# A nanobody against the helical face of dihydroneopterin aldolase

The nanobody covered a mostly helical surface of bacterial 7,8-dihydroneopterin aldolase. One helix presented glutamates and threonines, another contributed a leucine among polar and basic side chains, and the loop between them carried an arginine.

Target sequence: MGTIGIKDLKITCIIGIYPAERTTTQTLLLDIEIDYPFSTAVMSEDITQTIDYAKVAEQLTELAVTGRYQLIETLAEHAAQLLFKTYPHIQRLRLDIKKPNALPAATYPYVRLERFPHSY

Starting nanobody: QVQLQESGGGSVQAGGSLKLSCAASGRTFRILSTGWFRQAPGQDREFVATIFGNGITFYADSVKGRFTISRDNAKNTGYLQMNSLKPEDTAVYYCAAVYKDRGGRFVFSQYWGQGTQVTVSS

Modelled complex:
């Protein structure tokens, strides 16, 4: 079992419930950790058996831009569903979504979720 | 630049069906996903469905099981099949596409069509 991760993936998208948020984009920061068995990909040196973190980043950016979400919780849940549908070998996903500037007295508030194959 | 044109809207009785189309023109080879949104008078634009380049789909809970999104990449056209229509589905339906900008960065733009009216009467 191995982990691949992305820290502070910057995504510029529409997010939030306030009227100004519905018309002005904000930058979210995402942390992603994916646990999956490395043994199949390592033994075959077959990149089609790996999870490509560049593809993960593209998919999450596409989702966030397309979805124009109100709640970061909704984005997080849809992101998990998308990744599990795309990569059936995932054994654990942890996803943080940080919303800088949403709380002036803090660096960022955030939402974290953790999902497993049996969550779906 | 990408241009989107919706078609297939109209009036239908409750329980009826309509199929919306979204034809893309311009630099369509960089489109990553196609989505549908709707807006009733006095309401915010609401997500309906999206289809990603890898074929994965998402639906709003209010339309799941009744609406089916699809895409024909050869024709650069997206479709929304709407079955079992309800008066609550009455809205202007907008097609949207997410376009990956040139240069390899994670810079994405969302383009919109002009909208097509769907009216469902009881």
């Amino acid at each position: 079992m191995g982990t691949i991760g992305i820290k502070d993936l910057k995504i510029t998208c529409i997010i939030g419930i306030y009227p100004a948020e519905r018309t002005t984009t904000q930058t979210l920061l995402l942390d992603i950790e994916i646990d999956y068995p490395f043994s199949t990909a390592v033994m075959s040196e077959d990149i089609t058996q790996t999870i490509d973190y560049a593809k993960v980043a593209e998919q999450l950016t596409e989702l966030a831009v397309t979805g124009r979400y109100q709640l970061i919780e909704t984005l997080a849940e849809h992101a998990a569903q998308l990744l599990f549908k795309t990569y059936p070998h995932i054994q654990r996903l942890r996803l943080d979504i940080k919303k800088p500037n949403a709380l002036p007295a803090a660096t960022y508030p955030y939402v974290r979720l953790e999902r497993f194959p049996h969550s779906y | 630049q990408v241009q989107l044109q919706e078609s297939g809207g109209g009036s239908v009785q409750a329980g009826g069906s309509l199929k919306l189309s979204c034809a893309a023109s311009g630099r369509t080879f960089r489109i990553l996903s196609t989505g549908w949104f709707r807006q009733a008078p006095g309401q915010d634009r609401e997500f309906v469905a999206t289809i990603f380049g890898n074929g994965i789909t998402f639906y709003a809970d209010s339309v799941k099981g009744r609406f089916t999104i699809s895409r024909d990449n050869a024709k650069n056209t997206g479709y929304l099949q709407m079955n079992s229509l309800k008066p609550e589905d009455t809205a202007v339906y907008y097609c949207a596409a997410v376009y990956k900008d040139r240069g390899g960065r994670f810079v994405f733009s969302q383009y919109w069509g002009q909208g097509t009216q769907v009216t469902v009467s009881s």

Every complex described here was modelled, and every outcome is a prediction drawn from those models, not a measurement. Residues are numbered sequentially along each chain, without an antibody scheme. All replacements were in the nanobody, and each trial was made on and compared with the best design so far, the template.

## CDR2 between the helices and the base of CDR3

Trial 1 combined F52R in CDR2 with Q110L in CDR3, and the variant was expected to be a far weaker binder. F52 had rested against target E62, L63 and L82, while Q110 had hydrogen-bonded to the backbone of target T66. The variant could not be placed reliably. A charge beside leucines and the loss of an amide were both plausible costs.

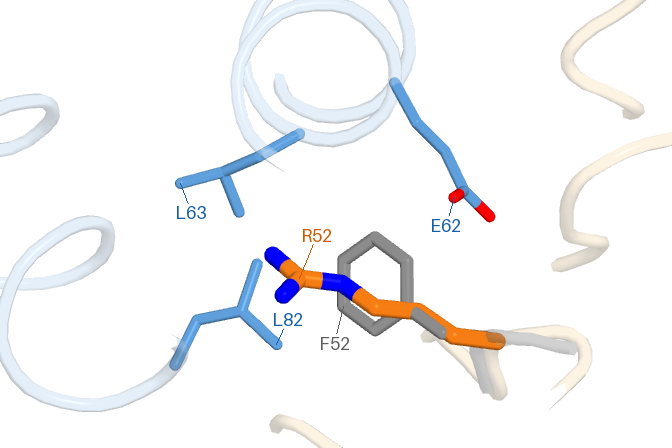
F52R, with the variant laid onto the template's pose, showing the old side chain in gray, the new one in orange, and target E62, L63 and L82 in blue. The close-ups each come from a single predicted structure, whose polar contacts are dashed; some don't hold up in repeat predictions, and the text doesn't count them.

Trial 2 tried F52A and Q110M at the same positions and underperformed severely in silico, again without a dependable pose. Alanine would remove most of the surface that had met the target's leucines, and methionine could not reproduce the glutamine's hydrogen bond. Either loss might have been enough.

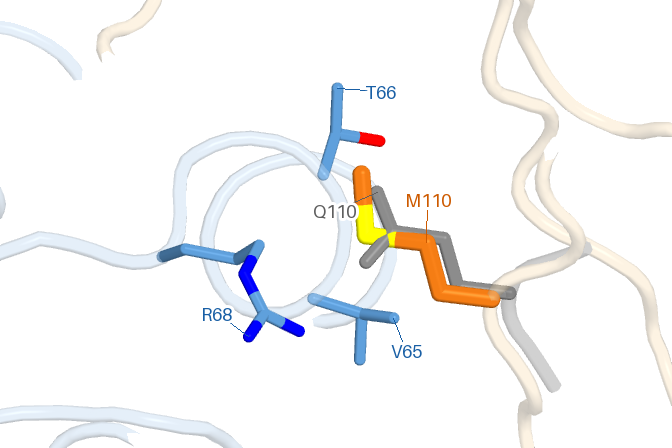
Q110M near target V65, T66 and R68, with the variant laid onto the template's pose.

## The loops along the acidic helix

In trial 3, G53N in CDR2 and F106W in CDR3 were together expected to reduce affinity sharply. G53 had only grazed target E62, and F106 had lain against target A57 and E58. No trustworthy complex emerged, so crowding of the helix by the larger side chains is only an inference.

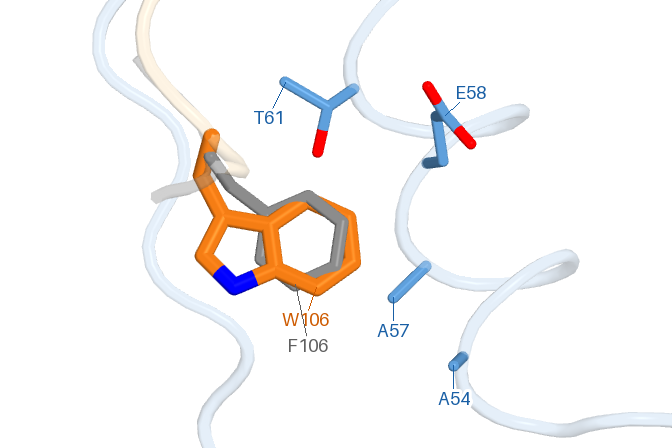
F106W beside target A54, A57, E58 and T61.

Trial 4 paired L32Y in CDR1 with I56V in CDR2, and the modelled interface deteriorated greatly, leaving the binding mode uncertain. L32 had leaned on target E62, and I56 had covered target L82, K85 and T86. Tyrosine may have needed more room than was available, while valine would have trimmed a methyl group from the other contact.

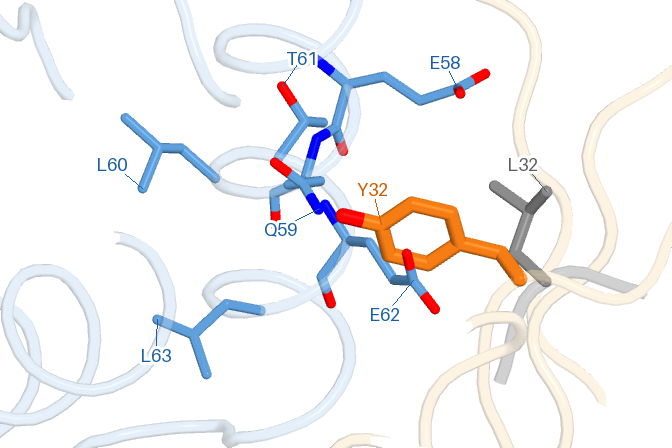
L32Y beside target residues E58 through L63, with the variant laid onto the template's pose.

Trial 5, S33N in CDR1 with V98F in CDR3, gave what was expected to be a much weaker binder. S33 had hydrogen-bonded to target E62 and T66, and V98 had sat against target V65 and T66. Both small residues lay close to the helix, so enlarging them could have pushed the nanobody away, although there was no reliable pose to show it.

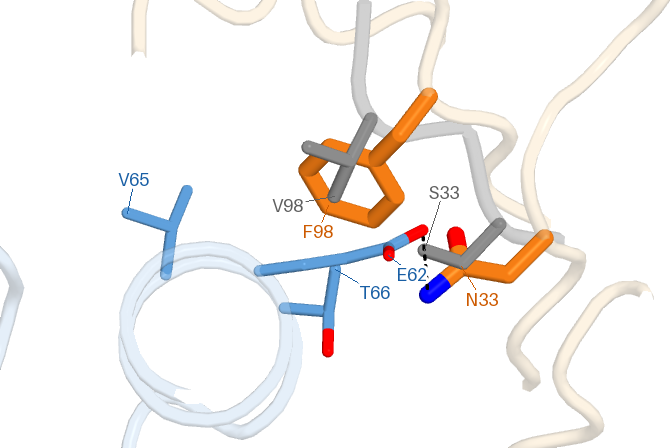
S33N and V98F with target E62, V65 and T66.

Trial 6 introduced S33Y and Q110F, which underperformed by a wide margin in silico and gave no convincing complex. The serine and glutamine had both hydrogen-bonded to target T66. Bulky rings were unlikely to preserve those bonds, since tyrosine holds its hydroxyl much farther out than serine and phenylalanine has no polar group.

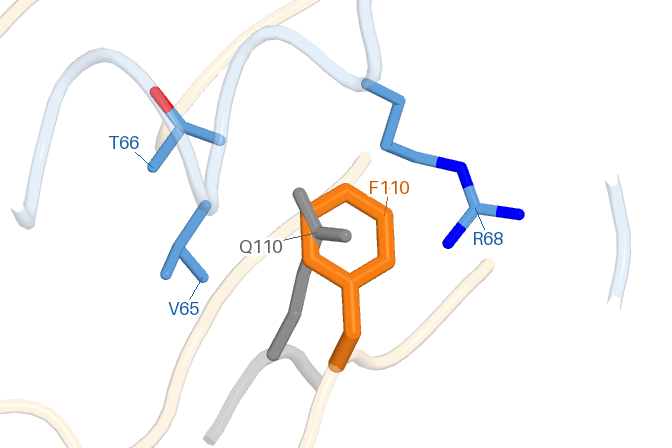
Q110F beside target V65, T66 and R68.

## The leucine patch and the neighbouring glutamates

Trial 7 made two CDR2 replacements, I56P and F58Y, and was expected to reduce affinity greatly. I56 and F58 had shared target L82, with F58 also reaching target L63, H78 and Q81. The variant's placement was uncertain. Proline may have distorted the loop, or the added hydroxyl may have fitted poorly between the helices.

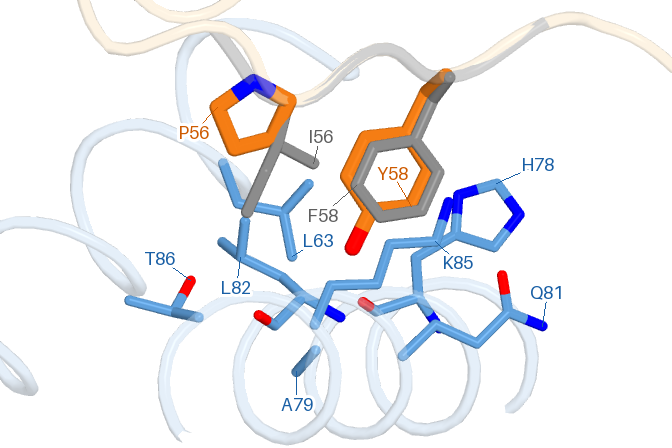
F58Y and I56P, laid onto the template's pose, with target L63, H78, Q81, L82, K85 and T86.

With F52Y and the CDR3 replacement K100R in trial 8, the modelled interface improved. Y52 kept the contacts with target E62 and L63 but exchanged L82 for T66, and R100 preserved the lysine's salt bridge to target E58. Binder R105 now also bridged to E58, and framework residues F37 and F47 reached target G67 and H78, respectively. Binder S33 lost its backbone hydrogen bond to E62, and binder F108 lost contact with E58. The paired arginines may have suited that glutamate well, but neither replacement was isolated. Both entered the template.

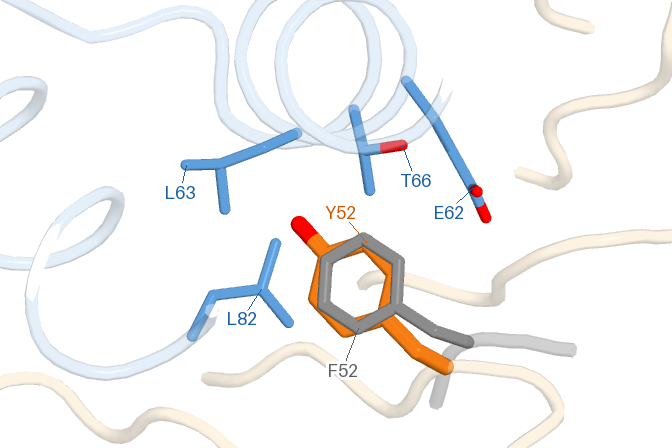
F52Y among target E62, L63, T66 and L82.

Trial 9 added S33T and V98L, and the result was expected to be a far weaker binder. In this template S33 had hydrogen-bonded to target T66, and V98 had touched target V65 and T66. Each replacement added only one carbon, yet no credible pose remained, suggesting little spare room at one or both sites.

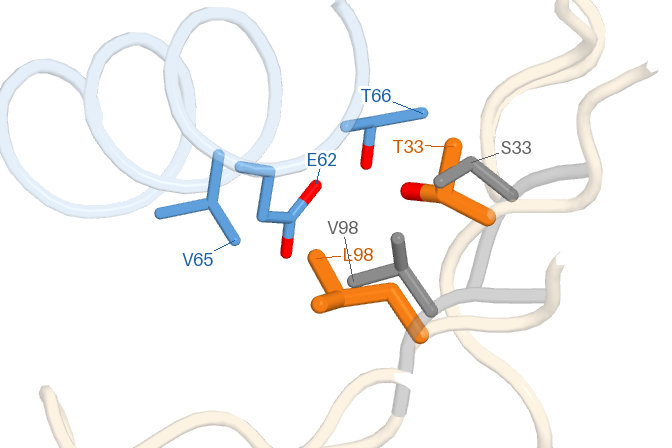
V98L and S33T facing target E62, V65 and T66.

Trial 10 brought Y52L and G53S, which together were expected to enhance affinity. L52 retained the tyrosine's contacts with target E62, L63 and T66 and recovered L82. Where G53 had made no persistent contact, S53 hydrogen-bonded to target E62 through both backbone and side chain. Framework F47 lost target H78. Leucine plausibly fitted the hydrophobic patch while the short hydroxyl satisfied the carboxylate beside it. Both replacements were carried forward.

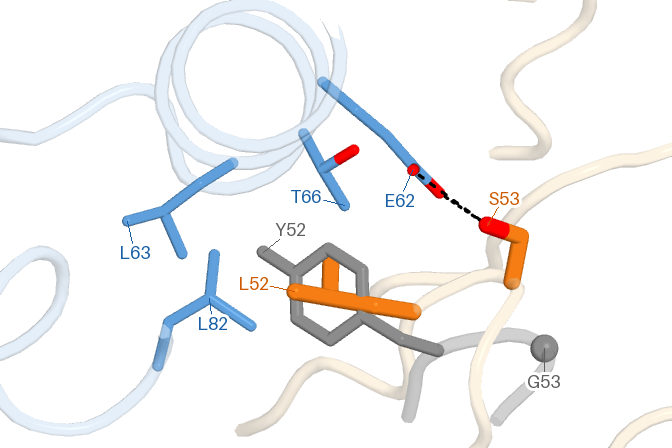
Y52L and G53S with target E62, L63, T66 and L82.

In trial 11, F58Y and the CDR3 replacement R105I underperformed heavily in silico, with no reliable placement. F58 had nestled among target L63, H78, Q81 and L82, and R105 had formed a salt bridge with target E58 that isoleucine could not make. Tyrosine at 58 had now appeared in two poor variants, though never alone.

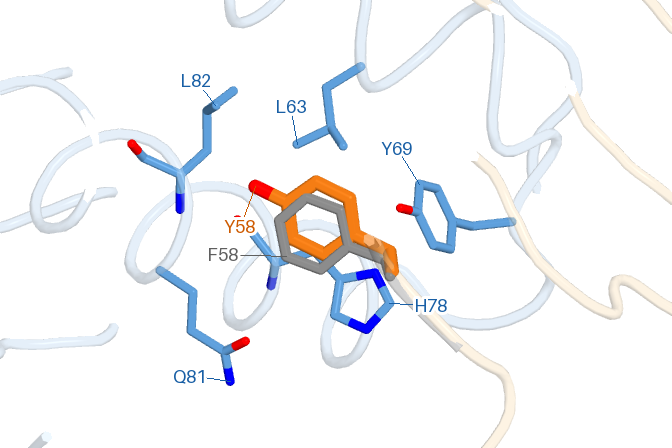
F58Y, laid onto the template's pose, among target L63, Y69, H78, Q81 and L82.

Trial 12 combined F58T with F106E, and the modelled interface deteriorated drastically. No dependable new contacts could be read. Threonine would probably leave the target's leucine patch partly uncovered, and glutamate would put a negative charge where F106 had lain against target A57 and the acidic E58.

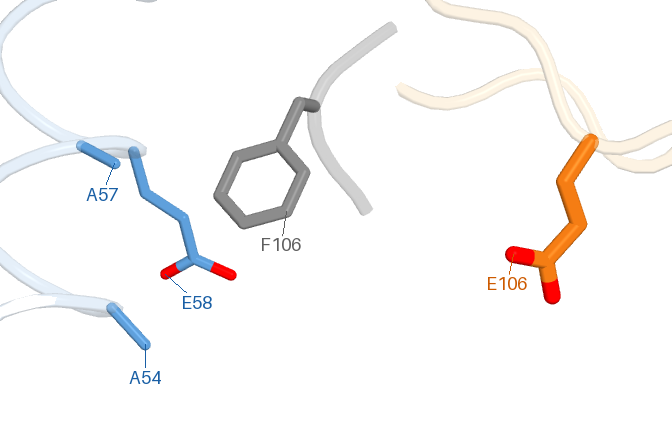
F106E near target A54, A57 and E58, with the variant laid onto the template's pose.

Trial 13 brought S33T and I56V together, and predicted affinity was essentially unchanged. T33 kept the serine's contacts with target E62 and T66, including the hydrogen bond to T66, and V56 still met target L82 and K85. Binder L52 lost contact with E62 and T66. This tolerance suggested that L32Y and V98L had been the more damaging replacements in trials 4 and 9, although those were made on different templates. The template was retained.

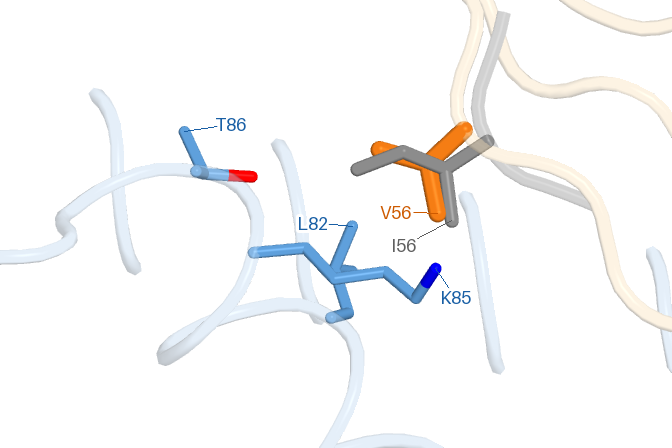
I56V beside target L82, K85 and T86.

## CDR3 on the acidic helix and the flanks of CDR2

Trial 14, Y59N in CDR2 with R100F, was expected to give a weaker binder. Position 59 made no lasting target contact before or after. F100 merely brushed target E58, where the arginine had formed a salt bridge, and binder L52 lost target T66. The missing charge pair was the likeliest explanation, though an indirect effect of N59 remained possible.

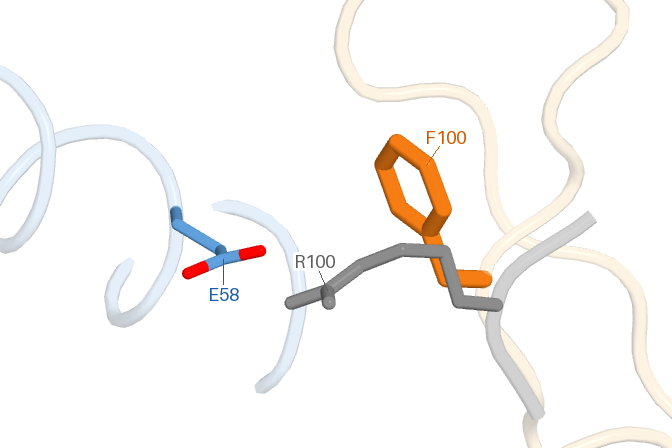
R100F beside target E58.

Trial 15 paired L52Y with F106P and underperformed markedly in silico. Tyrosine kept target E62, L63 and T66 but again failed to reach L82. Proline gave up target A57 and scarcely met E58, and binder R105 lost its salt bridge to that glutamate. Because Y52 had served in an earlier template, disruption of CDR3 by proline seemed the larger cost, but the two were not separated.

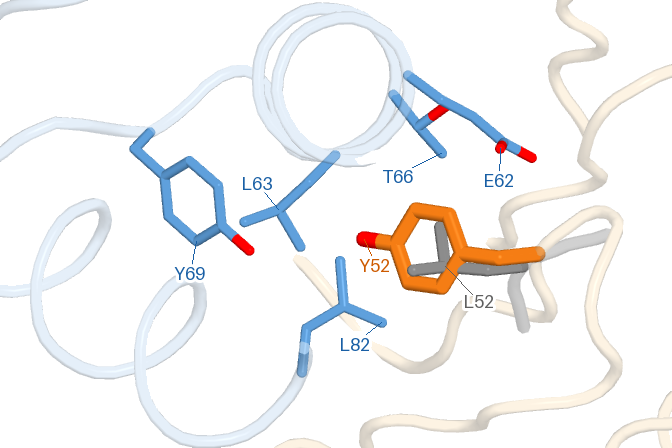
L52Y with target E62, L63, T66, Y69 and L82.

Trial 16 made T50S and Y59F, both in CDR2, and outperformed the template in silico. T50 had pressed against target T66, whereas S50 only skimmed it, and neither aromatic residue at 59 engaged the target steadily. The contacts did not explain the gain. Both replacements joined the template.

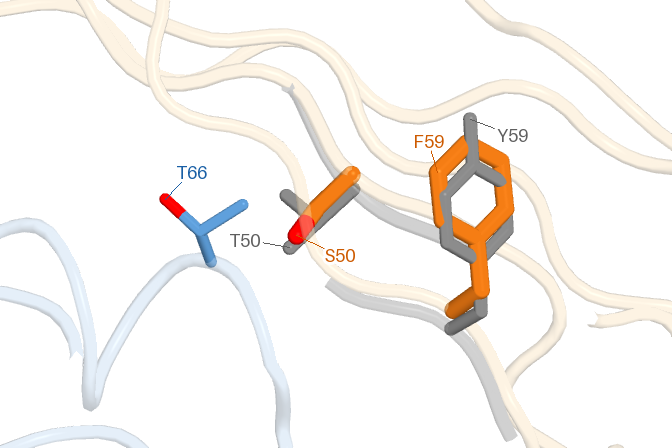
T50S and Y59F with target T66.

In trial 17, the CDR3 replacements F106L and F108Y performed about as well as the template in silico. L106 kept target E58 and traded A57 for T61, while Y108 kept target V65 but lost T61 and E62. Elsewhere, binder A96 met target R68, binder S109 made a backbone hydrogen bond to it, and binder Q110 reached target T25. Binder F47, L52 and R105 lost their packing against target G67, T66 and E58, respectively. Gains and losses apparently balanced, and neither replacement was kept.

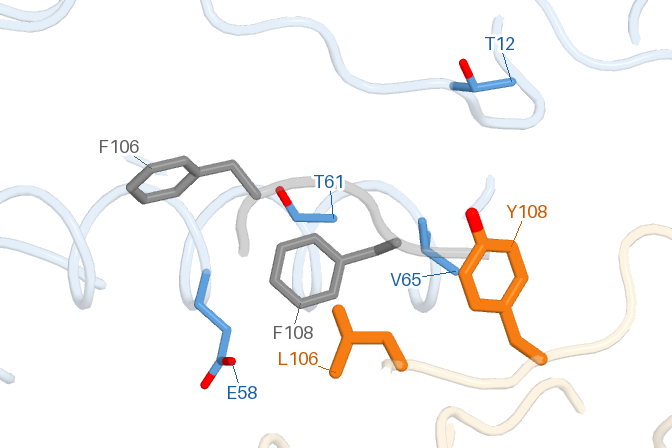
F108Y and F106L with target T12, E58, T61 and V65, the old binder laid onto the new pose.

## The interface as a whole

The best design came from trial 16. It carried T50S, F52L, G53S, Y59F and K100R, had a confidently modelled interface, and was expected to be a far stronger binder than the starting nanobody.

Final nanobody: QVQLQESGGGSVQAGGSLKLSCAASGRTFRILSTGWFRQAPGQDREFVASILSNGITFFADSVKGRFTISRDNAKNTGYLQMNSLKPEDTAVYYCAAVYRDRGGRFVFSQYWGQGTQVTVSS

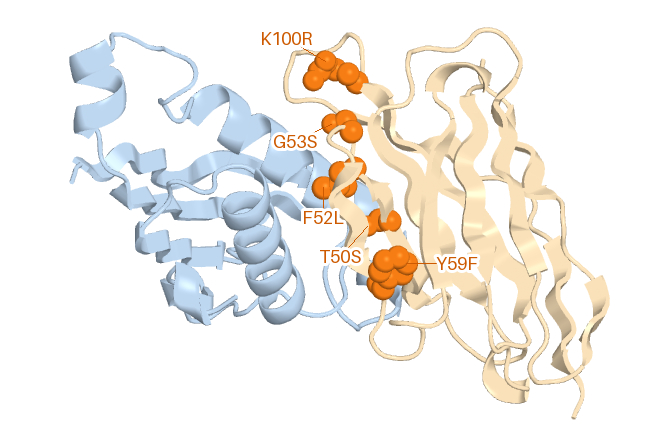
The whole final complex, with the target in pale blue, the nanobody in pale orange, and side chains that differ from the start as orange spheres.

Because replacements came in pairs, the preferences of individual positions remain inferences. The predictions favored hydrophobic cover over target L63 and L82, supplied by leucine at binder position 52, phenylalanine at 58, and isoleucine or valine at 56. Along the acidic helix they favored small hydroxyl residues, with serine at binder 53 for target E62 and serine or threonine at binder 33 for target T66. Target E58 was best served by arginines at binder 100 and 105, next to phenylalanine or leucine at 106. The best model also kept binder V98 against the helix and binder F37, Q110 and W112 around target R68, while S50 and F59 were favored together for no evident reason.

The predictions disfavored variants with extra bulk at binder 32 or 98, asparagine or tyrosine at 33, arginine or alanine at 52, tyrosine or threonine at 58, or proline at 56 or 106. The same held for variants that put an acid beside target E58 or hydrophobic residues in place of binder R100, R105 or Q110.